A nanobody against a cyclophilin-like protein

The target is a cyclophilin-like domain-containing protein from Alphaproteobacteria, possibly a single domain of it. The site combines several strands with neighboring loops and presents a mixture of aromatic, aliphatic and polar side chains.

Target sequence: MTRICITIDGQALKGELNASPPAEHFASLLPLTLTLNDYALKEKVSRLPKRLNSGNSPAGHQPSAGDITFYASWGNLAIFYEDFEYAAGLVKLGRITGPLDAFKSSSTLEARIEHAE

Starting nanobody: QLQLVESGGGLVQAGGSMRLSCAASGFTDILIWGWHRQAPGKQRELVAKILIGDPDYDDSVKGRFTISRDNTKNTVYLQMNSLKVEDTAVYYCAADPGPRSGGKVYWGQGTQVTVSS

Predicted complex (target, then binder):
Amino acid sequence: MTRICITIDGQALKGELNASPPAEHFASLLPLTLTLNDYALKEKVSRLPKRLNSGNSPAGHQPSAGDITFYASWGNLAIFYEDFEYAAGLVKLGRITGPLDAFKSSSTLEARIEHAE
Amino acid sequence: QLQLVESGGGLVQAGGSMRLSCAASGFTDILIWGWHRQAPGKQRELVAKILIGDPDYDDSVKGRFTISRDNTKNTVYLQMNSLKVEDTAVYYCAADPGPRSGGKVYWGQGTQVTVSS
């Protein structure tokens, strides 16, 4: 488990990444400053600067609120703030471990994601 | 069921321009639009994508092609300028409503683009 901090509009949120190869690859790209755009009032999405190495990741994932994921088909990050149905090509990287209210405040957010101690 | 109809392909001289369009019916929110192409004997490759309003391009077309979308018409466009013979391919539009739809990607039938010297 890798601990991370996600800062949105000065509000720091805690998260953790799992030990999978794609999550380790994502952790190696930090720190990142990303523009997160809302999709369907369920998730925030952003392009990543590099395609993650998905290796032998499962064929898909069923998101829970707080999940930090990577959409392998298109190479984008997706952070869910609502539960959702199984989706092929979705790879879980980790989760937000605290309140998700910051993700619901605006359709576009600036986020800084970095390693935490 | 989401259906995609491409238009705008044809024959053009090298150095010329062409605009492709792809309209979706079935009134779904589209997370990602993409344009792919497949030259004879080659694998289908991503040319451009637009995640909500954030475009991204393959290096071979960067600066020459522009992807855009019009959500009021549920349509994606690919403006292709400074065309080269090596841009000759069948171009496919793709639409992905994202994880909301279970990760299903919808494909058009393809439109031929031929660039002659």

Every structure here is a model, and every statement about binding is a prediction drawn from the modeled interface, not a measurement. Residues are numbered sequentially along each chain, without an antibody scheme.

The first step makes two substitutions in the nanobody, D29R in CDR1 and R100V in CDR3. D29 has a backbone hydrogen bond to target Y39, and R100 lies against target F84. Computed binding goes up, and this becomes the reference, the best design so far and the base for further substitutions. R29 rests on target Y39 and A40, while V100 meets target Y39, F80 and F84. A nonpolar valine plausibly suits those rings, though either substitution could be responsible. The gain comes despite losses that include the salt bridge from binder D56 to target R47.

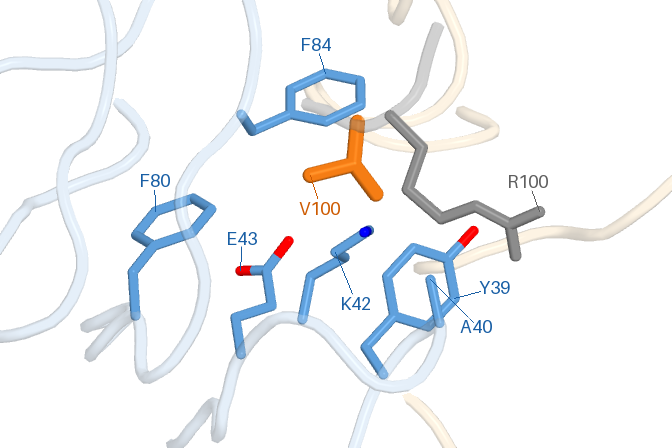
R100V near target Y39, F80 and F84, with the old side chain gray, the new one orange and target residues blue. Only one of the repeated predictions is pictured each time, with dashes for its possible hydrogen bonds; the description keeps to bonds found in a majority of the models.

Next, V105L lengthens a CDR3 valine that sits against target W74. Computed binding goes down sharply, and the valine stays. The model cannot place this variant reliably, but leucine may be the wrong shape for the space beside the indole.

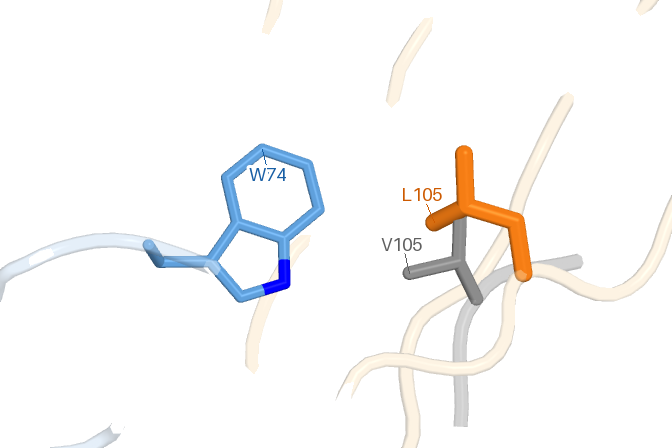
V105L beside target W74.

S101Y replaces a CDR3 serine that only grazes target Y39. Computed binding rises, and the tyrosine joins the reference. Its ring covers target Y39 and A40, probably burying surface that serine leaves open. Binder V100 also reaches A40, while R29 eases away from both target residues.

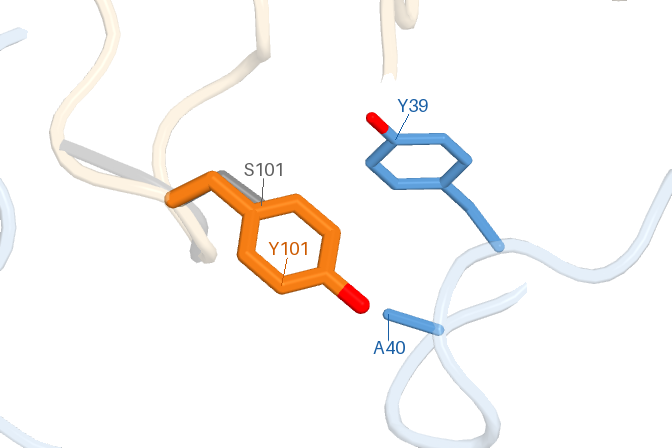
S101Y with target Y39 and A40.

R29W, K49G and D96S come together. R29 now just brushes target Y39 and A40. K49 in CDR2 lies along target W74 and hydrogen-bonds to its backbone, and D96 in CDR3 touches and hydrogen-bonds to target Y71 and W74. The result is a large fall in computed binding, with no dependable pose. Stripping polar partners from W74 is a likely cause, although the new tryptophan may contribute.

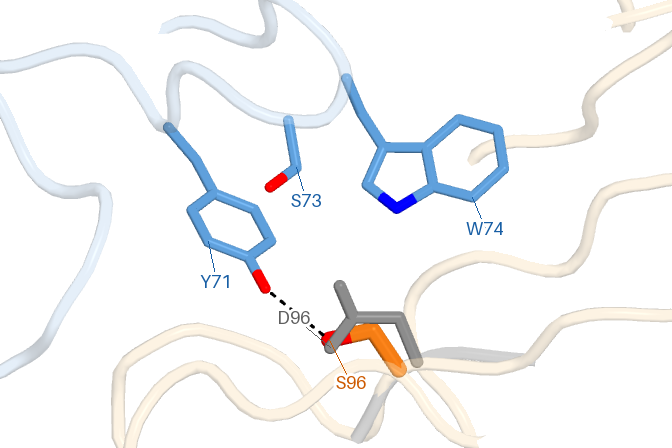
D96S with target Y71, S73 and W74.

The following step combines T28S and W33Y in CDR1 with G53D in CDR2. T28 and G53 have no steady contact with the target, and W33 only skims its W74. Computed binding goes up, so all three are carried forward. The new residues are no more engaged than the old. Elsewhere, binder R29 regains target Y39 and binder V100 loses target F80, but these contacts do not explain the gain.

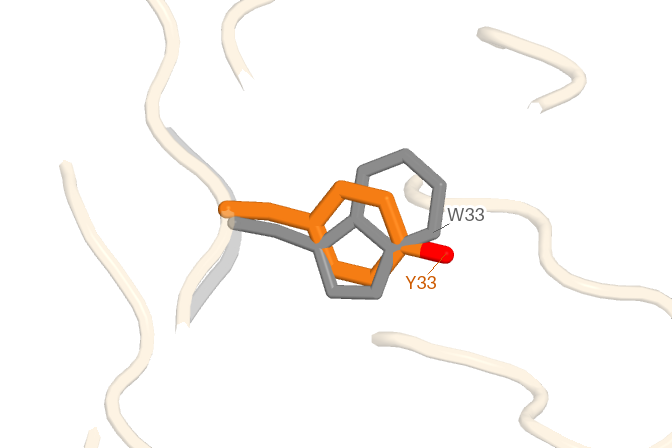
W33Y, with no target residue close enough to be drawn.

G98A adds a methyl group to a CDR3 glycine in marginal contact with target Y71. Computed binding drops steeply, and no reliable pose emerges. The loop may need a backbone conformation that favors glycine, or it may have no room for a side chain.

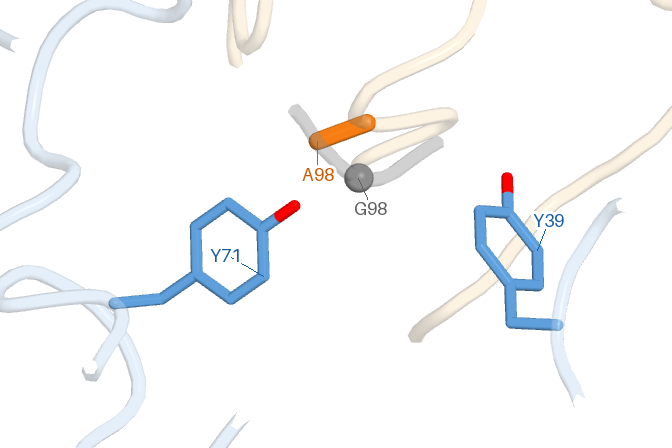
G98A near target Y39 and Y71.

G34F puts a ring on a CDR1 glycine at the very edge of target W74. This sends computed binding far down and leaves the complex uncertain. Binder H36, K49, A94, D96 and V105 already surround that tryptophan, so a phenyl group probably competes for its space.

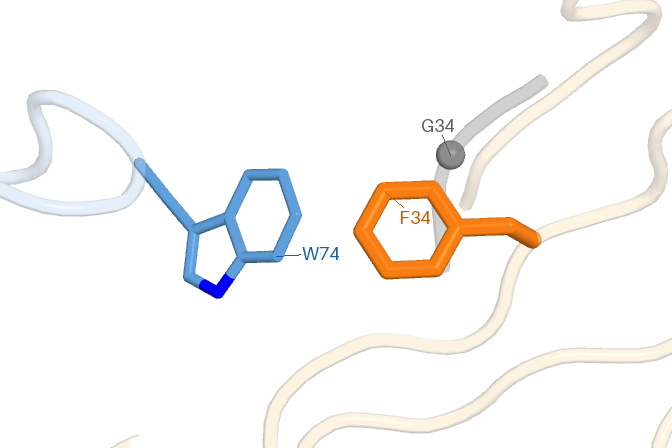
G34F beside target W74.

G34L changes the same glycine, this time with A94S at a CDR3 alanine that touches target W74. Computed binding is much lower, and neither is kept. With no trustworthy pose, I can only suggest crowding by leucine, a hydroxyl in a nonpolar spot, or both.

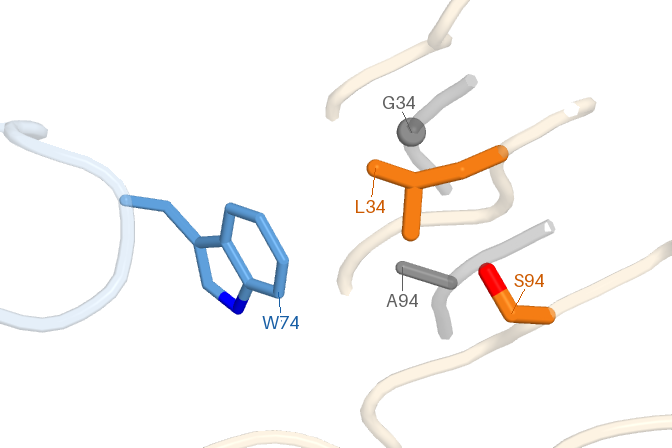
G34L and A94S around target W74.

R29F and V100W introduce aromatics where R29 leans on target Y39 and V100 now contacts target A40, K42 and F84. Computed binding falls a long way, and the model finds no convincing arrangement. Tryptophan may be too large at position 100, but the loss of the arginine could matter as much.

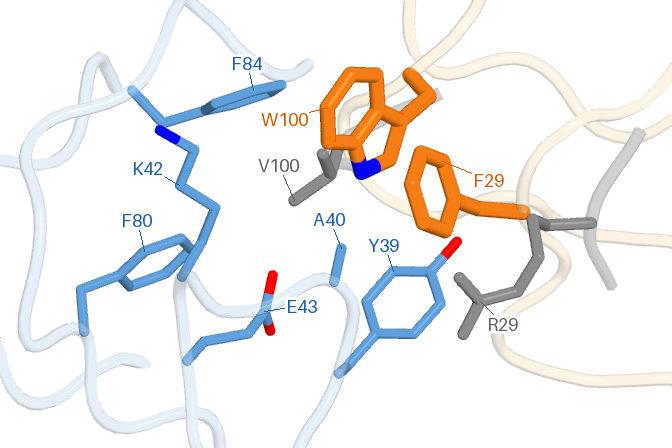
V100W and R29F with target Y39, A40, K42 and F84.

L51M is paired with V105L. In CDR2, L51 spans target V45, S46, R47 and N76, while V105 sits on target W74. Computed binding goes down heavily. M51 keeps those partners except R47, and L105 still reaches W74, but binder A94 loses its packing against W74 and binder D54 its packing against R47. Since V105L is damaging alone, it may account for the drop, perhaps by disturbing the fit around the tryptophan.

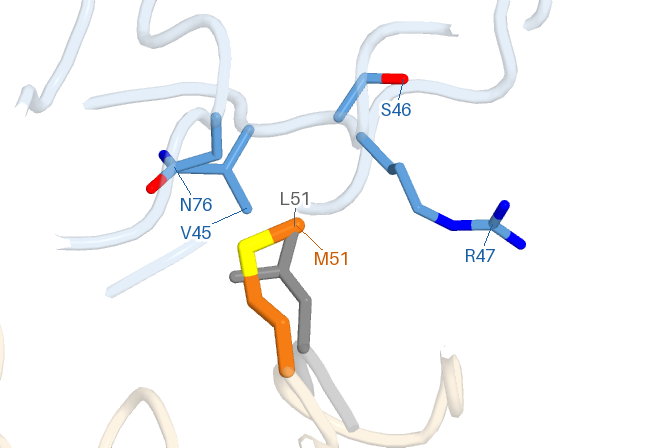
L51M with target V45, S46, R47 and N76.

G98Y and P99Y place adjacent tyrosines in CDR3, where G98 grazes target Y71 and P99 rests against target Y71 and L90. A large decrease in computed binding follows, with no credible pose. Losing both glycine and proline probably reshapes the loop, and the alanine result suggests that the change at 98 could be enough.

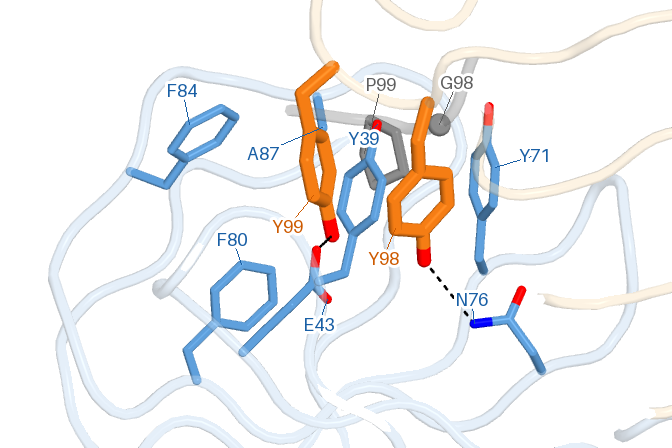
P99Y and G98Y among target Y39, Y71, F80 and F84.

Another step combines R29W, L31F and D54H. R29 touches target Y39. L31 in CDR1 contacts target Y39 and Y71, with a backbone hydrogen bond to the former, and D54 in CDR2 forms a salt bridge with target R47. Computed binding goes down by a wide margin, and the placement is unreliable. Histidine gives up the negative charge facing R47 and phenylalanine may crowd the tyrosines, but the effects cannot be separated.

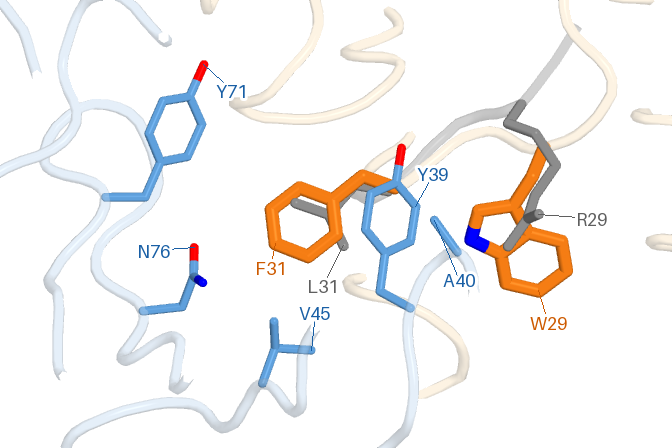
L31F and R29W near target Y39, A40, V45 and Y71.

I32A, V100Y and Y101S shorten a CDR1 residue and shift the CDR3 tyrosine back one place. I32 contacts target W74, V100 contacts target A40, K42 and F84, and Y101 covers target Y39 and A40. Computed binding holds about level, and the reference is unchanged. Y100 reaches target Y39, A40, F80 and F84 and hydrogen-bonds to target E43, whereas S101 makes no lasting contact. A32 still touches W74, but binder K49 and D96 lose their hydrogen bonds to it and A94 its packing. Gains on one side of the site may offset losses on the other.

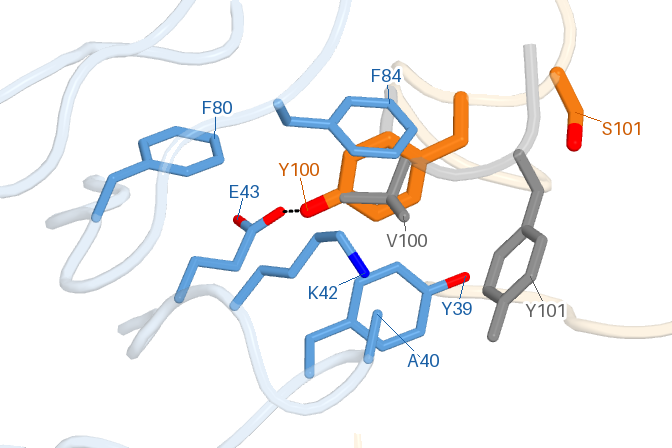
V100Y and Y101S with target Y39, A40, E43, F80 and F84.

R29V alone replaces the arginine lying against target Y39. Computed binding drops markedly. Valine still touches Y39, as binder V100 now does, while binder Y101 loses target A40. These modest shifts hardly explain so large an effect, though arginine's length or charge may matter.

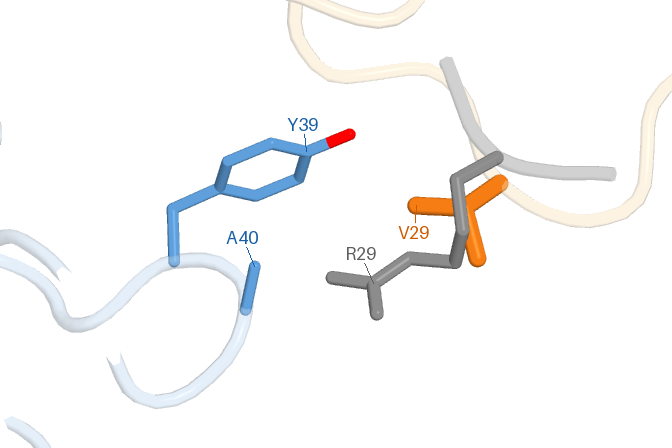
R29V beside target Y39 and A40.

G98V returns to the glycine that skims target Y71. Computed binding goes far down, with no well-defined complex. As with alanine, the likely problem is having any side chain at this point in the loop.

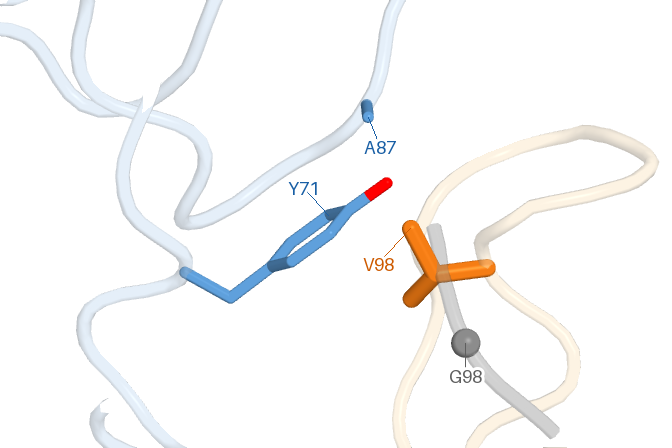
G98V near target Y71 and A87.

L31I and G34A both alter CDR1, where L31 lies against target Y39 and Y71 and G34 scarcely reaches target W74. The pair lowers computed binding greatly. I31 keeps its packing and backbone hydrogen bond with Y39 but loses Y71. A34 now presses on W74, while binder K49 and A94 cease to pack there, and binder R29 leaves Y39. The methyl may displace the tryptophan, and isoleucine's earlier branch may fit the tyrosines less well.

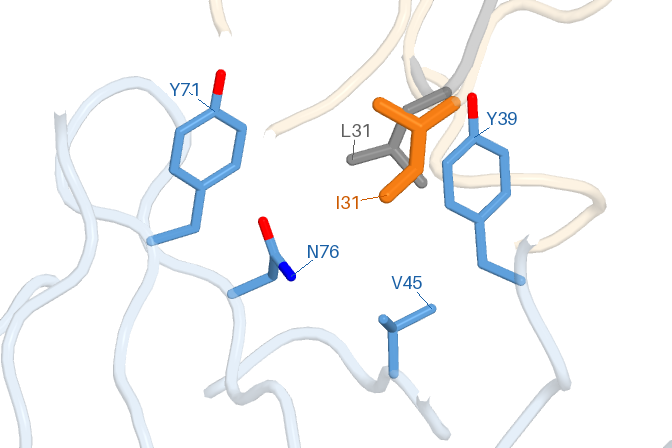
L31I with target Y39, V45, Y71 and N76.

D96F and K104Y exchange charged CDR3 residues for aromatics. D96 hydrogen-bonds to target Y71 and W74, and K104 lightly brushes Y71. Computed binding goes down. F96 lies against both rings but cannot make the aspartate's hydrogen bonds, a plausible cost, and Y104 only grazes target A88. CDR2 also loses some packing against target Y39 and R47, and new contacts elsewhere evidently do not compensate.

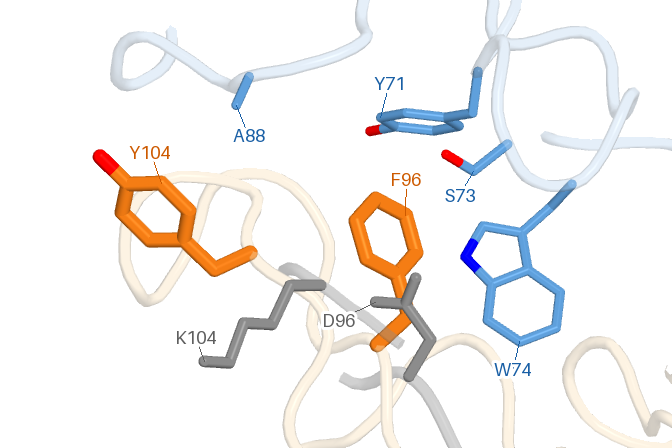
D96F and K104Y with target Y71, S73, W74 and A88.

R29F, I52Y and V100R involve all three CDRs. R29 touches target Y39, I52 sits against target N37, Y39 and V45, and V100 meets target A40, K42 and F84. Computed binding falls sharply, leaving no pose worth interpreting. Tyrosine may overfill position 52, and arginine would put positive charge near K42, but neither is tested apart from the loss of R29.

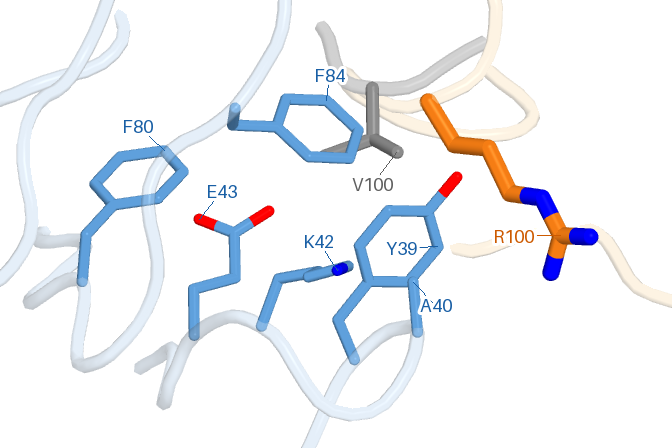
V100R among target A40, K42, E43 and F84.

R29Q and L31E change the arginine on target Y39 and the leucine on target Y39 and Y71. Computed binding declines, and the reference stands. Both new residues keep contact with Y39, and the backbone hydrogen bond at 31 survives. However, E31 loses Y71 and brings its carboxylate close to target E43, so repulsion is a likely contributor.

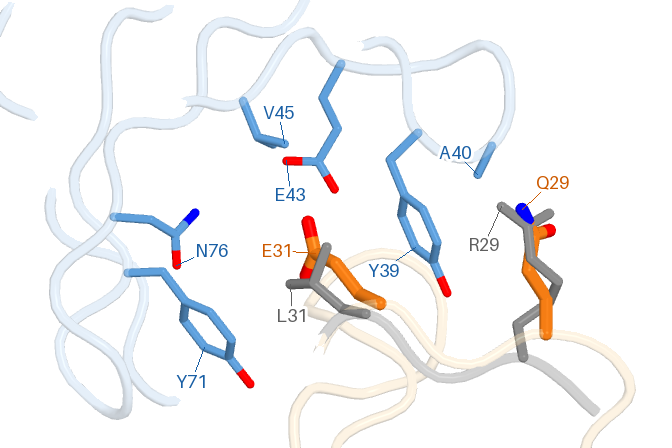
L31E and R29Q with target Y39, E43 and Y71.

The best design overall comes from the fifth step and carries T28S, D29R, W33Y, G53D, R100V and S101Y. Its computed binding is far above that of the start, and its interface is predicted with confidence.

Final nanobody: QLQLVESGGGLVQAGGSMRLSCAASGFSRILIYGWHRQAPGKQRELVAKILIDDPDYDDSVKGRFTISRDNTKNTVYLQMNSLKVEDTAVYYCAADPGPVYGGKVYWGQGTQVTVSS

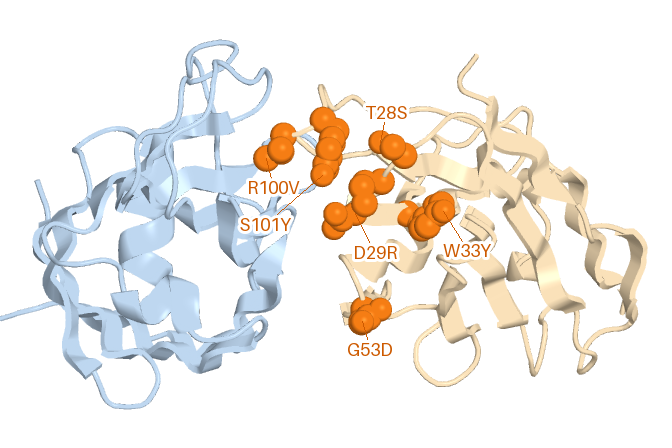
The whole final complex, with the target pale blue, the binder pale orange and side chains that differ from the start as orange spheres.

The predictions favor a binder that fits closely around target W74. Binder I32, H36, A94 and V105 supply packing, K49 bonds to the tryptophan's backbone, and D96 hydrogen-bonds to both W74 and target Y71. Extra bulk is poorly tolerated in this region, so glycine is preferred at 34 and 98, and valine over leucine at 105.

Around target Y39 and A40, they favor arginine at binder position 29, tyrosine at 101 and, at 31, a leucine that also reaches Y71. Binder P97 adds a backbone hydrogen bond to Y39, and P99 rests on target Y71 and L90. Valine at 100 suits the surface beside target F84, with tyrosine comparable in one combination. Along the target's strands, the favored design keeps aliphatic L51 and I52 over target V45, with acidic D54 and D56 paired to the nearby target R47.

The changes to avoid, by these predictions, are side chains on those two glycines, leucine at 105 and valine at 29. Less certainly, because the evidence comes from combined substitutions, the models also disfavor removing the polar partners of target W74 and R47 or placing an acid beside target E43.